# Fitting a minibinder to the active site of MsrA

The active site of peptide methionine sulfoxide reductase MsrA 1 poses a mixed chemical problem: a pocket lined with aromatic rings lies beside exposed backbone groups, within a rim of charged side chains. A binder has to cover the nonpolar surfaces while replacing the hydrogen bonds that polar groups give up when water leaves. The candidate here is a helical minibinder of 85 residues. All structures and outcomes described are model predictions, and none comes from an experiment.

Target sequence: MPFDSEIVEVKTRPGEEVATLAGGCFWCTEAVFERMEGVNDVVSGYIGGKIKNPNYKQVCGKMTGHAEAVQIYYDPSKTNFEELLKVFFKTHDPTTLNRQGADGGPQYRSSIFVHNDEQREIAKKTMEKLGEEYRDPIVTLIEPATKFYVAEEYHQDYYRRNPNAGYCQAVVAAKVRKFNRNFGDKIKGSGK

Starting binder: NDLSPPDAEDAARNPGLRTYYRLMRRMRDAIIAEFGASSPSLVPIEDGIRFLRRVARENGSPFVFTDLELEHIFYSLVNIIEDMQ

Backbone model:
């Protein structure tokens, strides 16, 4: 199948754009991007595998080929895809194949699911520019944005709903702190 | 010994620590039974225990792992260990 023929069109509100990014556990990725100015909504889900209508247990069992990912709806007058990728690469480890820190499995792979040729070219250029910043090679995949399966409701807004949970304190909060430290001017509602 | 069970003070400060430690010990014991005490598959388990103890010492607030978080951690460790085989 040609790469572009696998891309599934996503409906957006007029003037809104969408990006789909996998950077490990989607609780982490969601928490980071929901704080970013210009991001209207962040939806956690599964994408890139062969199994239709997967559930969390199936994805965790490595049999589906899906990644945990977020679909980011953004206002292009306030941010853009290149800025989303800068945040993405700074807030996860793009150098570990099928793994993110202590989270092992293909569901935690680093991947950019591109919706069009422009996104594909921006992703390629961004990885070329950032490659020198990492001790190990970037292993992030560029995949077609196939059908996105929205994850179970109890996964949505997980950090916001469970800020004191153990995994949130041990892992998610650290990623949010890194976002705040490196991108303070991009935090929603940030003034001087 | 960083691999020792959490003491009562640590467990009281961080209620989820005992639960997570218990899970990690069960996985460790299963690996030892299947592959022996020298198995490299123990390294991720032992690293996880050390990580949790470090977080517990540095965290100024008690925390509890939810059932969902424990399930997530469990599947992740199983996946890592299977990939090492």
């Amino acid at each position: 199948m040609p790469f572009d023929s696998e891309i599934v069109e996503v409906k957006t509100r007029p003037g809104e754009e969408v990006a789909t990014l996998a950077g490990g556990c989607f609780w982490c990725t969601e928490a980071v991007f929901e704080r970013m100015e210009g991001v209207n909504d962040v939806v956690s889900g599964y994408i890139g595998g062969k199994i239709k209508n997967p559930n969390y247990k199936q994805v965790c069992g490595k049999m589906t080929g899906h990644a945990e990912a977020v679909q980011i709806y953004y206002d292009p007058s306030k941010t853009n895809f290149e800025e989303l990728l800068k945040v993405f690469f700074k807030t996860h480890d793009p150098t570990t194949l099928n793994r993110q820190g202590a989270d092992g499995g293909p569901q935690y792979r680093s991947s950019i699911f591109v919706h069009n040729d422009e996104q594909r070219e921006i992703a390629k250029k961004t990885m070329e520019k950032l490659g020198e910043e990492y001790r190990d090679p970037i292993v992030t995949l560029i995949e077609p944005a196939t059908k996105f399966y929205v994850a179970e409701e109890y996964h949505q807004d997980y950090y916001r709903r469970n800020p004191n949970a153990g995994y949130c304190q041990a892992v998610v909060a650290a990623k949010v702190r890194k976002f705040n430290r490196n991108f303070g001017d991009k935090i929603k509602g940030s003034g001087k | 010994n960083d691999l020792s069970p959490p003491d009562a003070e640590d467990a009281a400060r961080n209620p989820g620590l005992r639960t997570y430690y218990r899970l990690m010990r069960r996985m460790r014991d299963a690996i030892i039974a299947e592959f022996g005490a020298s198995s490299p598959s123990l390294v991720p388990i032992e690293d996880g225990i050390r990580f949790l103890r470090r977080v517990a010492r540095e965290n100024g607030s008690p925390f509890v792992f939810t059932d969902l978080e424990l399930e997530h951690i469990f599947y992740s460790l199983v996946n890592i260990i299977e990939d090492m085989q």

At the start, binder helix 4 lies across the site, with His72 reaching toward target Cys25. The loop before this helix runs past target Gly166, and binder helix 3 rests against target Ala170. Each mutant is made from, and compared with, the best design so far, called the parent.

## Helix 4 and the loop leading into it

The I80E mutant ranks worse than the parent. Binder Ile80, late in helix 4, lies against target Arg99 and Gly104. A glutamate might be expected to pair with that arginine, but the model finds no reliable placement for the mutant. A nearby opposite charge seems insufficient to make it fit.

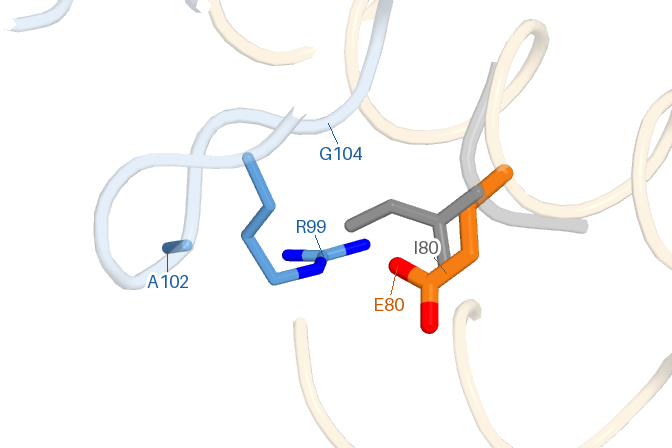
I80E near target Arg99, Ala102 and Gly104, with the old side chain in gray, the new one in orange and target residues in blue. Here and below, any dashes link polar atoms that lie close in one sampled model; some don't hold up in repeat predictions, and the text doesn't count them.

F65S is predicted to diminish binding. In the parent, the ring of loop residue Phe65 covers target Gly166, and with serine the binder's position becomes uncertain. Glycine leaves the backbone open to a flat ring, and a small hydroxyl side chain is probably a poor substitute.

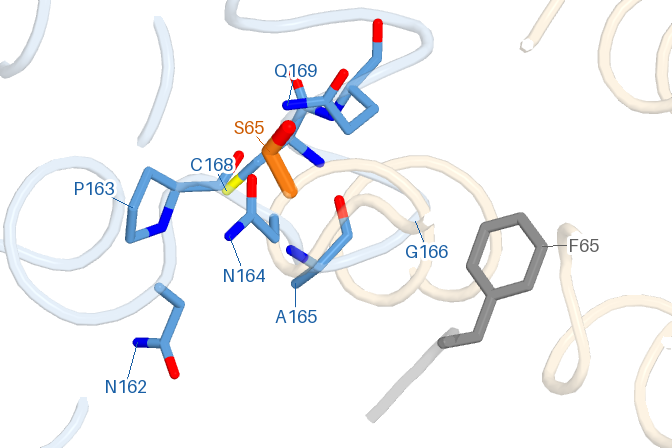
F65S laid onto the parent's pose, near target Ala165, Gly166 and Gln169.

With E69L, the design is less likely to bind, by the model. Binder Glu69 in helix 4 hydrogen-bonds to target Tyr158 and to the backbone of Gly166, Tyr167 and Cys168. These last residues begin a helix, where free amide groups suit a carboxylate. Leucine cannot accept such bonds, and the mutant has no dependable pose. The starting design remains the parent.

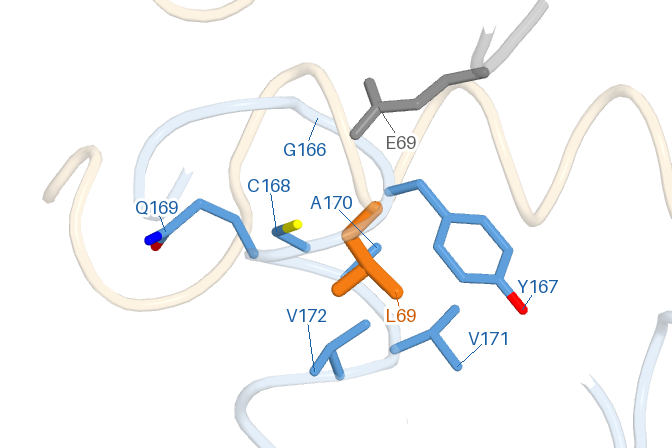
E69L superimposed on the parent's pose, beside target Gly166, Tyr167 and Cys168.

## Helix 1 and the interface margins

P6M/D7E/E71D ranks far better and becomes the parent. Binder positions 6 and 7, in helix 1, have no persistent contact with the target before or after. In helix 4, Glu71 only grazes target Tyr56 and Lys57, and the shorter Asp71 holds no stable contact. The contacts do not explain the gain, and it cannot be assigned to any one mutation.

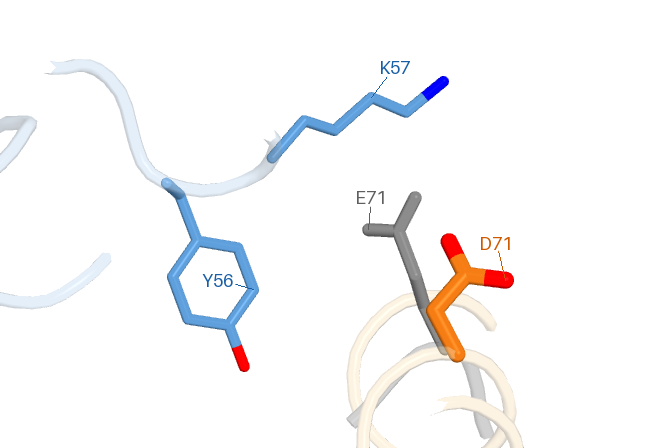
The E71D mutation, with target Tyr56 and Lys57.

V64Y leaves the ranking about where it is and is not kept. Binder residue 64, in the loop, makes a backbone-to-backbone hydrogen bond with target Gly166 as either valine or tyrosine. That bond needs no particular side chain, which likely accounts for the tolerance.

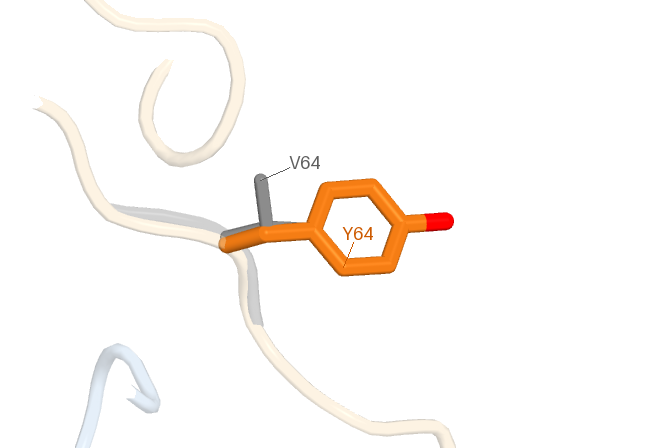
V64Y, with no target residue close enough to be drawn.

By the score, Y75R is about level with the parent, so Tyr75 stays. Both side chains reach from helix 4 to target Cys60, suggesting that arginine's long stem can stand in for the ring. Binder Asn79 loses its packing against target Gly105, as does binder Ile80 against target Arg99, at no evident net cost.

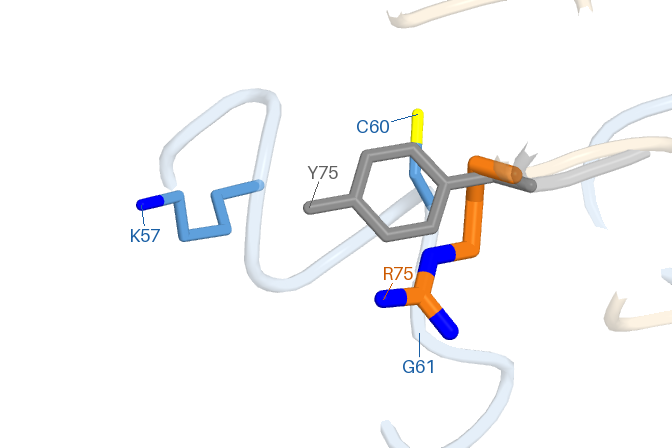
Y75R beside target Lys57, Cys60 and Gly61.

N59S brings no clear predicted gain or loss and is set aside. Binder residue 59, in helix 3, just brushes target Gln169 in both forms, so exchanging these small polar side chains changes little at the interface.

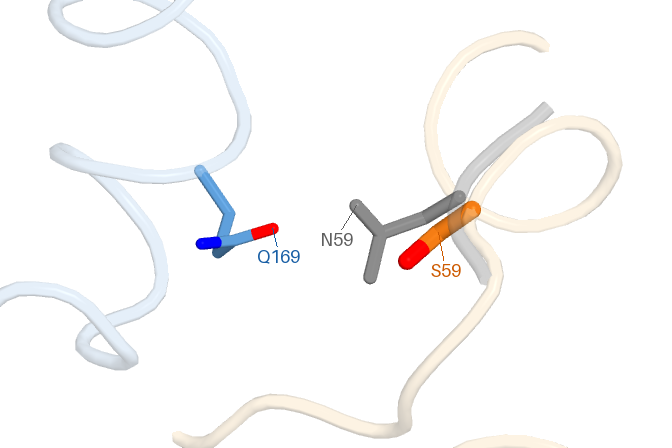
N59S next to target Gln169.

## The target helix beginning at Gly166

E69M produces a large predicted loss. The parent's Glu69 fits among target Trp27, Tyr158 and Ala165 through Tyr167, bonding to Tyr158 and the backbone of Gly166 and Tyr167. The methionine mutant cannot be placed with confidence. Methionine is flexible and similar in reach, so this result, like that for leucine, points to a need for the carboxylate.

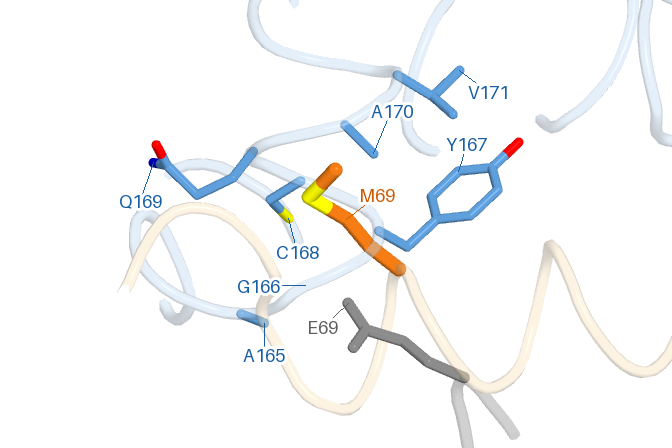
E69M laid onto the parent's pose, near target Ala165, Gly166, Tyr167 and Cys168.

F65S, now made in the current parent, ranks far worse. Here binder Phe65 covers target Tyr167 as well as Gly166, and serine again leaves the complex without a well-defined arrangement. A loss in both backgrounds supports a role for the ring, whether in covering the target or in shaping the binder's loop. The parent keeps Glu69 and Phe65.

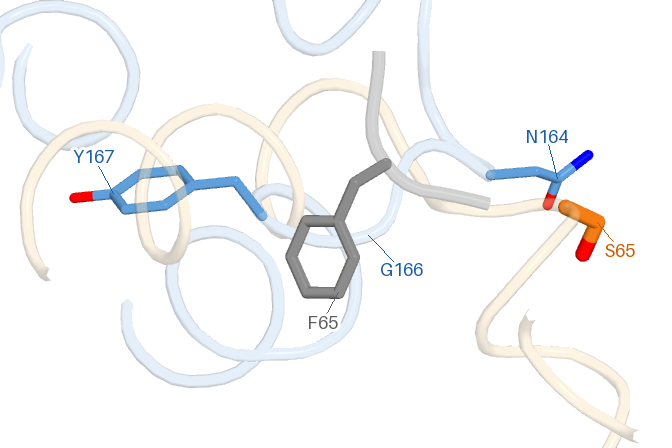
F65S overlaid on the parent's pose, with target Asn164, Gly166 and Tyr167.

## The charged rim

I80T is superior by the score and is carried forward. Binder Ile80 offers only packing against target Arg99 and Gly104. Threonine gives up the glycine contact but stays against Arg99 and hydrogen-bonds to it. Given the earlier loss with glutamate, the position may suit a compact, neutral polar group better than a long, charged one.

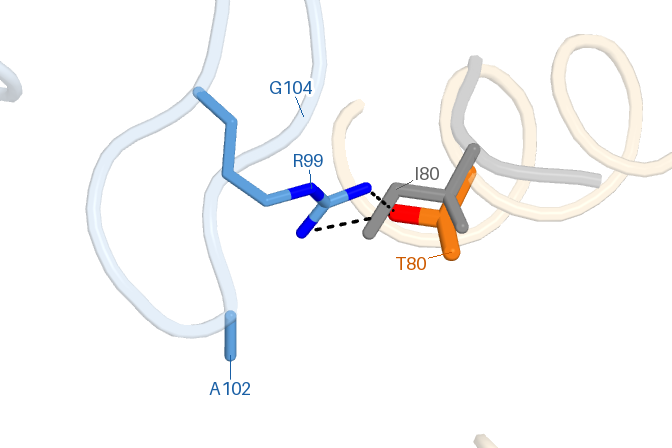
I80T with target Arg99, Ala102 and Gly104.

N14D is predicted to boost binding greatly, and it joins the parent. Asn14, in the binder loop after helix 1, has no lasting target contact, whereas aspartate forms a salt bridge with target Arg177.

The change reaches beyond this pair. Binder Ser4 gains a hydrogen bond to target Asp93, while binder Pro5 and Met6 settle against target Arg135 and His92, respectively. In binder helix 3, Phe51 and Val55 leave target Ala170, and Asn59 loses a hydrogen bond to target Gln169. The new charge pair plausibly draws the binder's N-terminal region onto the rim, a trade that appears to outweigh the lost contacts.

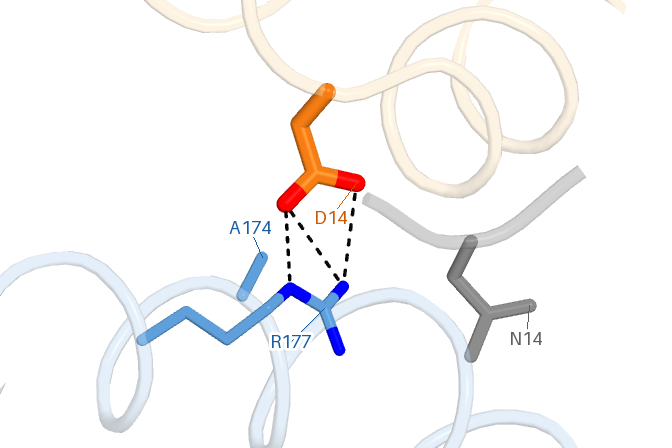
N14D near target Ala174 and Arg177, with the old binder laid onto the new pose.

M6D/L77I/D83E ranks about the same, and the parent stands. Binder Met6 lies against target His92 and Asp93. Aspartate there gains a salt bridge with target Lys178 but puts its negative charge close to Asp93. In helix 4, Ile77 lacks the faint contact of Leu77 with target Ala102, and Glu83 lacks the salt bridge of Asp83 with target Lys62. These effects may cancel, or each may be small.

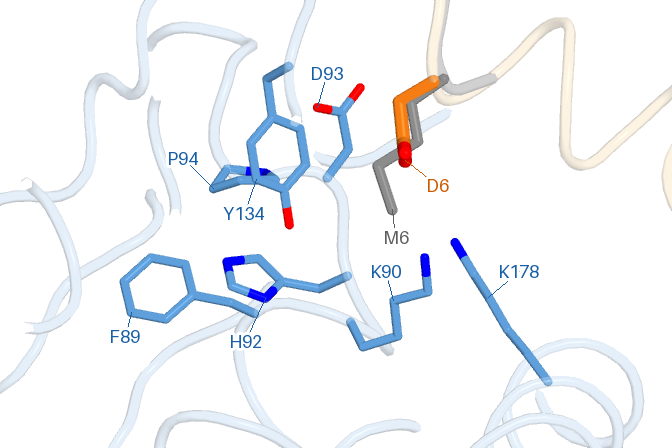
The M6D mutation among target His92, Asp93 and Lys178.

M6G is about as likely to bind as the parent, by the model, and is not adopted. Glycine removes the binder's side chain and its packing against target His92 and Asp93. Those contacts therefore seem to contribute little in this background.

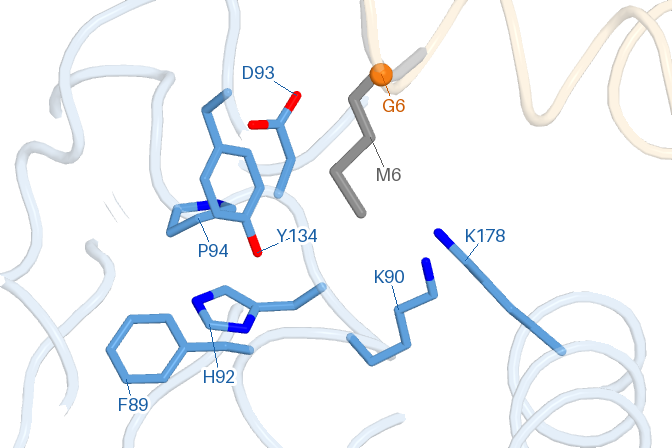
M6G near target His92, Asp93 and Pro94.

## Around the binder loop before helix 4

F63S is far inferior by the score. Binder Phe63 spreads over target Gly166, Gln169 and Ala170, and the serine mutant yields no trustworthy pose. As at position 65, a broad nonpolar side chain seems suited to this surface, perhaps also shielding the nearby hydrogen bonds from water.

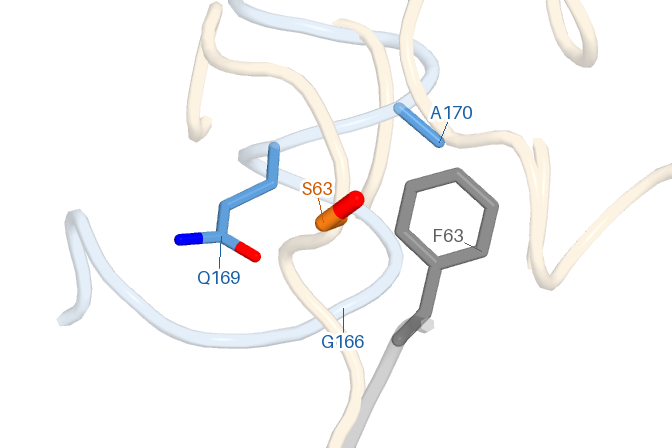
F63S laid onto the parent's pose, with target Gly166, Gln169 and Ala170.

E69D makes the design far less likely to bind, by the model. Binder Asp69 still bonds to target Tyr158 and the Gly166 backbone, but it loses the backbone bonds to Tyr167 and Cys168 and the packing that glutamate makes, including against Trp27.

The pose also shifts. Binder Ser76 and Thr80 gain hydrogen bonds to target Asp103 and Arg99, respectively, the latter bond being absent from the current parent. Meanwhile, binder Ser4, Pro5 and Met6 lose their contacts with target Asp93, Arg135 and His92. Since the charge is unchanged, the likely cause is that aspartate is too short. Phe63 and Glu69 are both retained.

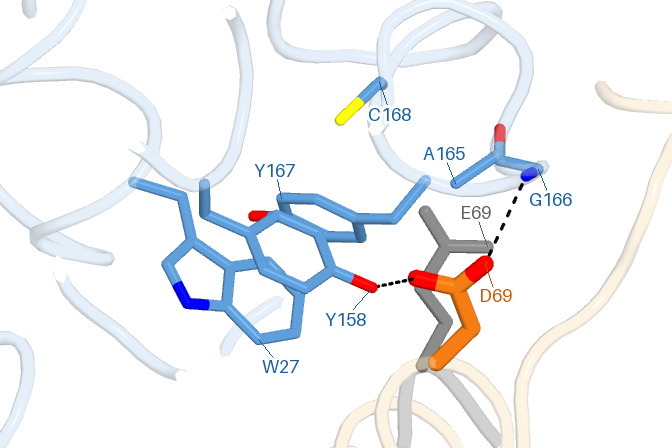
E69D with target Trp27, Tyr158, Gly166, Tyr167 and Cys168.

V64H makes little difference to the ranking and is not carried forward. The binder's backbone bond to target Gly166 persists with histidine, as it does with tyrosine. Neighboring Phe63 loses touch with target Gln169, which suggests that this part of its footprint is dispensable.

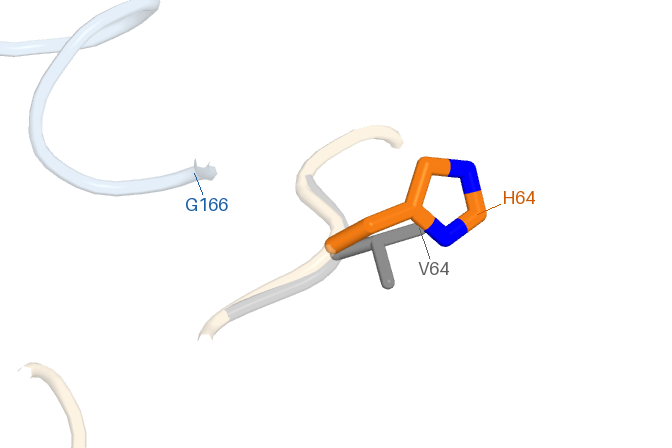
V64H beside target Gly166.

## The whole interface

The best design overall is P6M/D7E/N14D/E71D/I80T. It ranks far better than the start, and its interface is predicted with confidence.

Final binder: NDLSPMEAEDAARDPGLRTYYRLMRRMRDAIIAEFGASSPSLVPIEDGIRFLRRVARENGSPFVFTDLELDHIFYSLVNTIEDMQ

In this complex, binder Asp10 pairs with target Lys178. Binder Glu7, which has no stable contact when first introduced, now pairs with target Arg99, though it also sits near the like charge of Asp93. Binder helix 2 contributes packing, including Tyr20 against target Tyr167, Ala170 and Val171. Thr80 is no longer among the steady contacts.

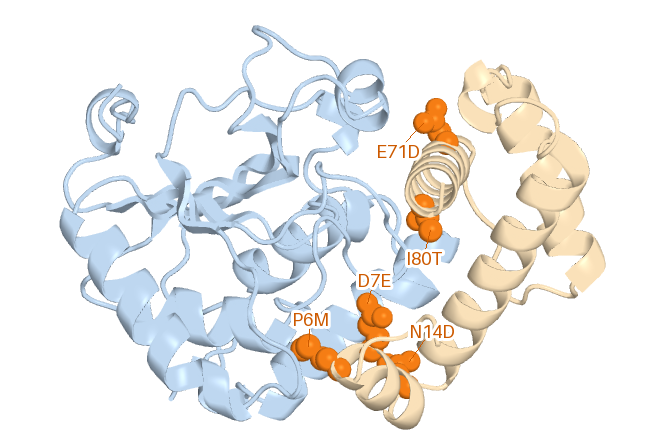
The final complex, with the target in pale blue, the binder in pale orange and side chains that differ from the start as orange spheres.

The predictions favor a binder anchored at the start of the target's Gly166 helix. Binder position 69 calls for glutamate, whose carboxylate reaches both that backbone and target Tyr158, while positions 63 and 65 favor phenylalanine to cover the adjacent surface. On the rim, the model prefers aspartate at binder position 14, facing target Arg177, and threonine over isoleucine at 80. Binder Leu68 lies among the target's aromatic rings, and His72 hydrogen-bonds to target Asp103 and Tyr108, but no mutant tests either one.

Binder positions 6, 59, 64 and 75 tolerate the single substitutions tried and appear to offer room for variation. The predictions argue against a nonpolar or shortened side chain at 69, serine in place of either loop phenylalanine, and glutamate at 80, despite the target arginine beside it.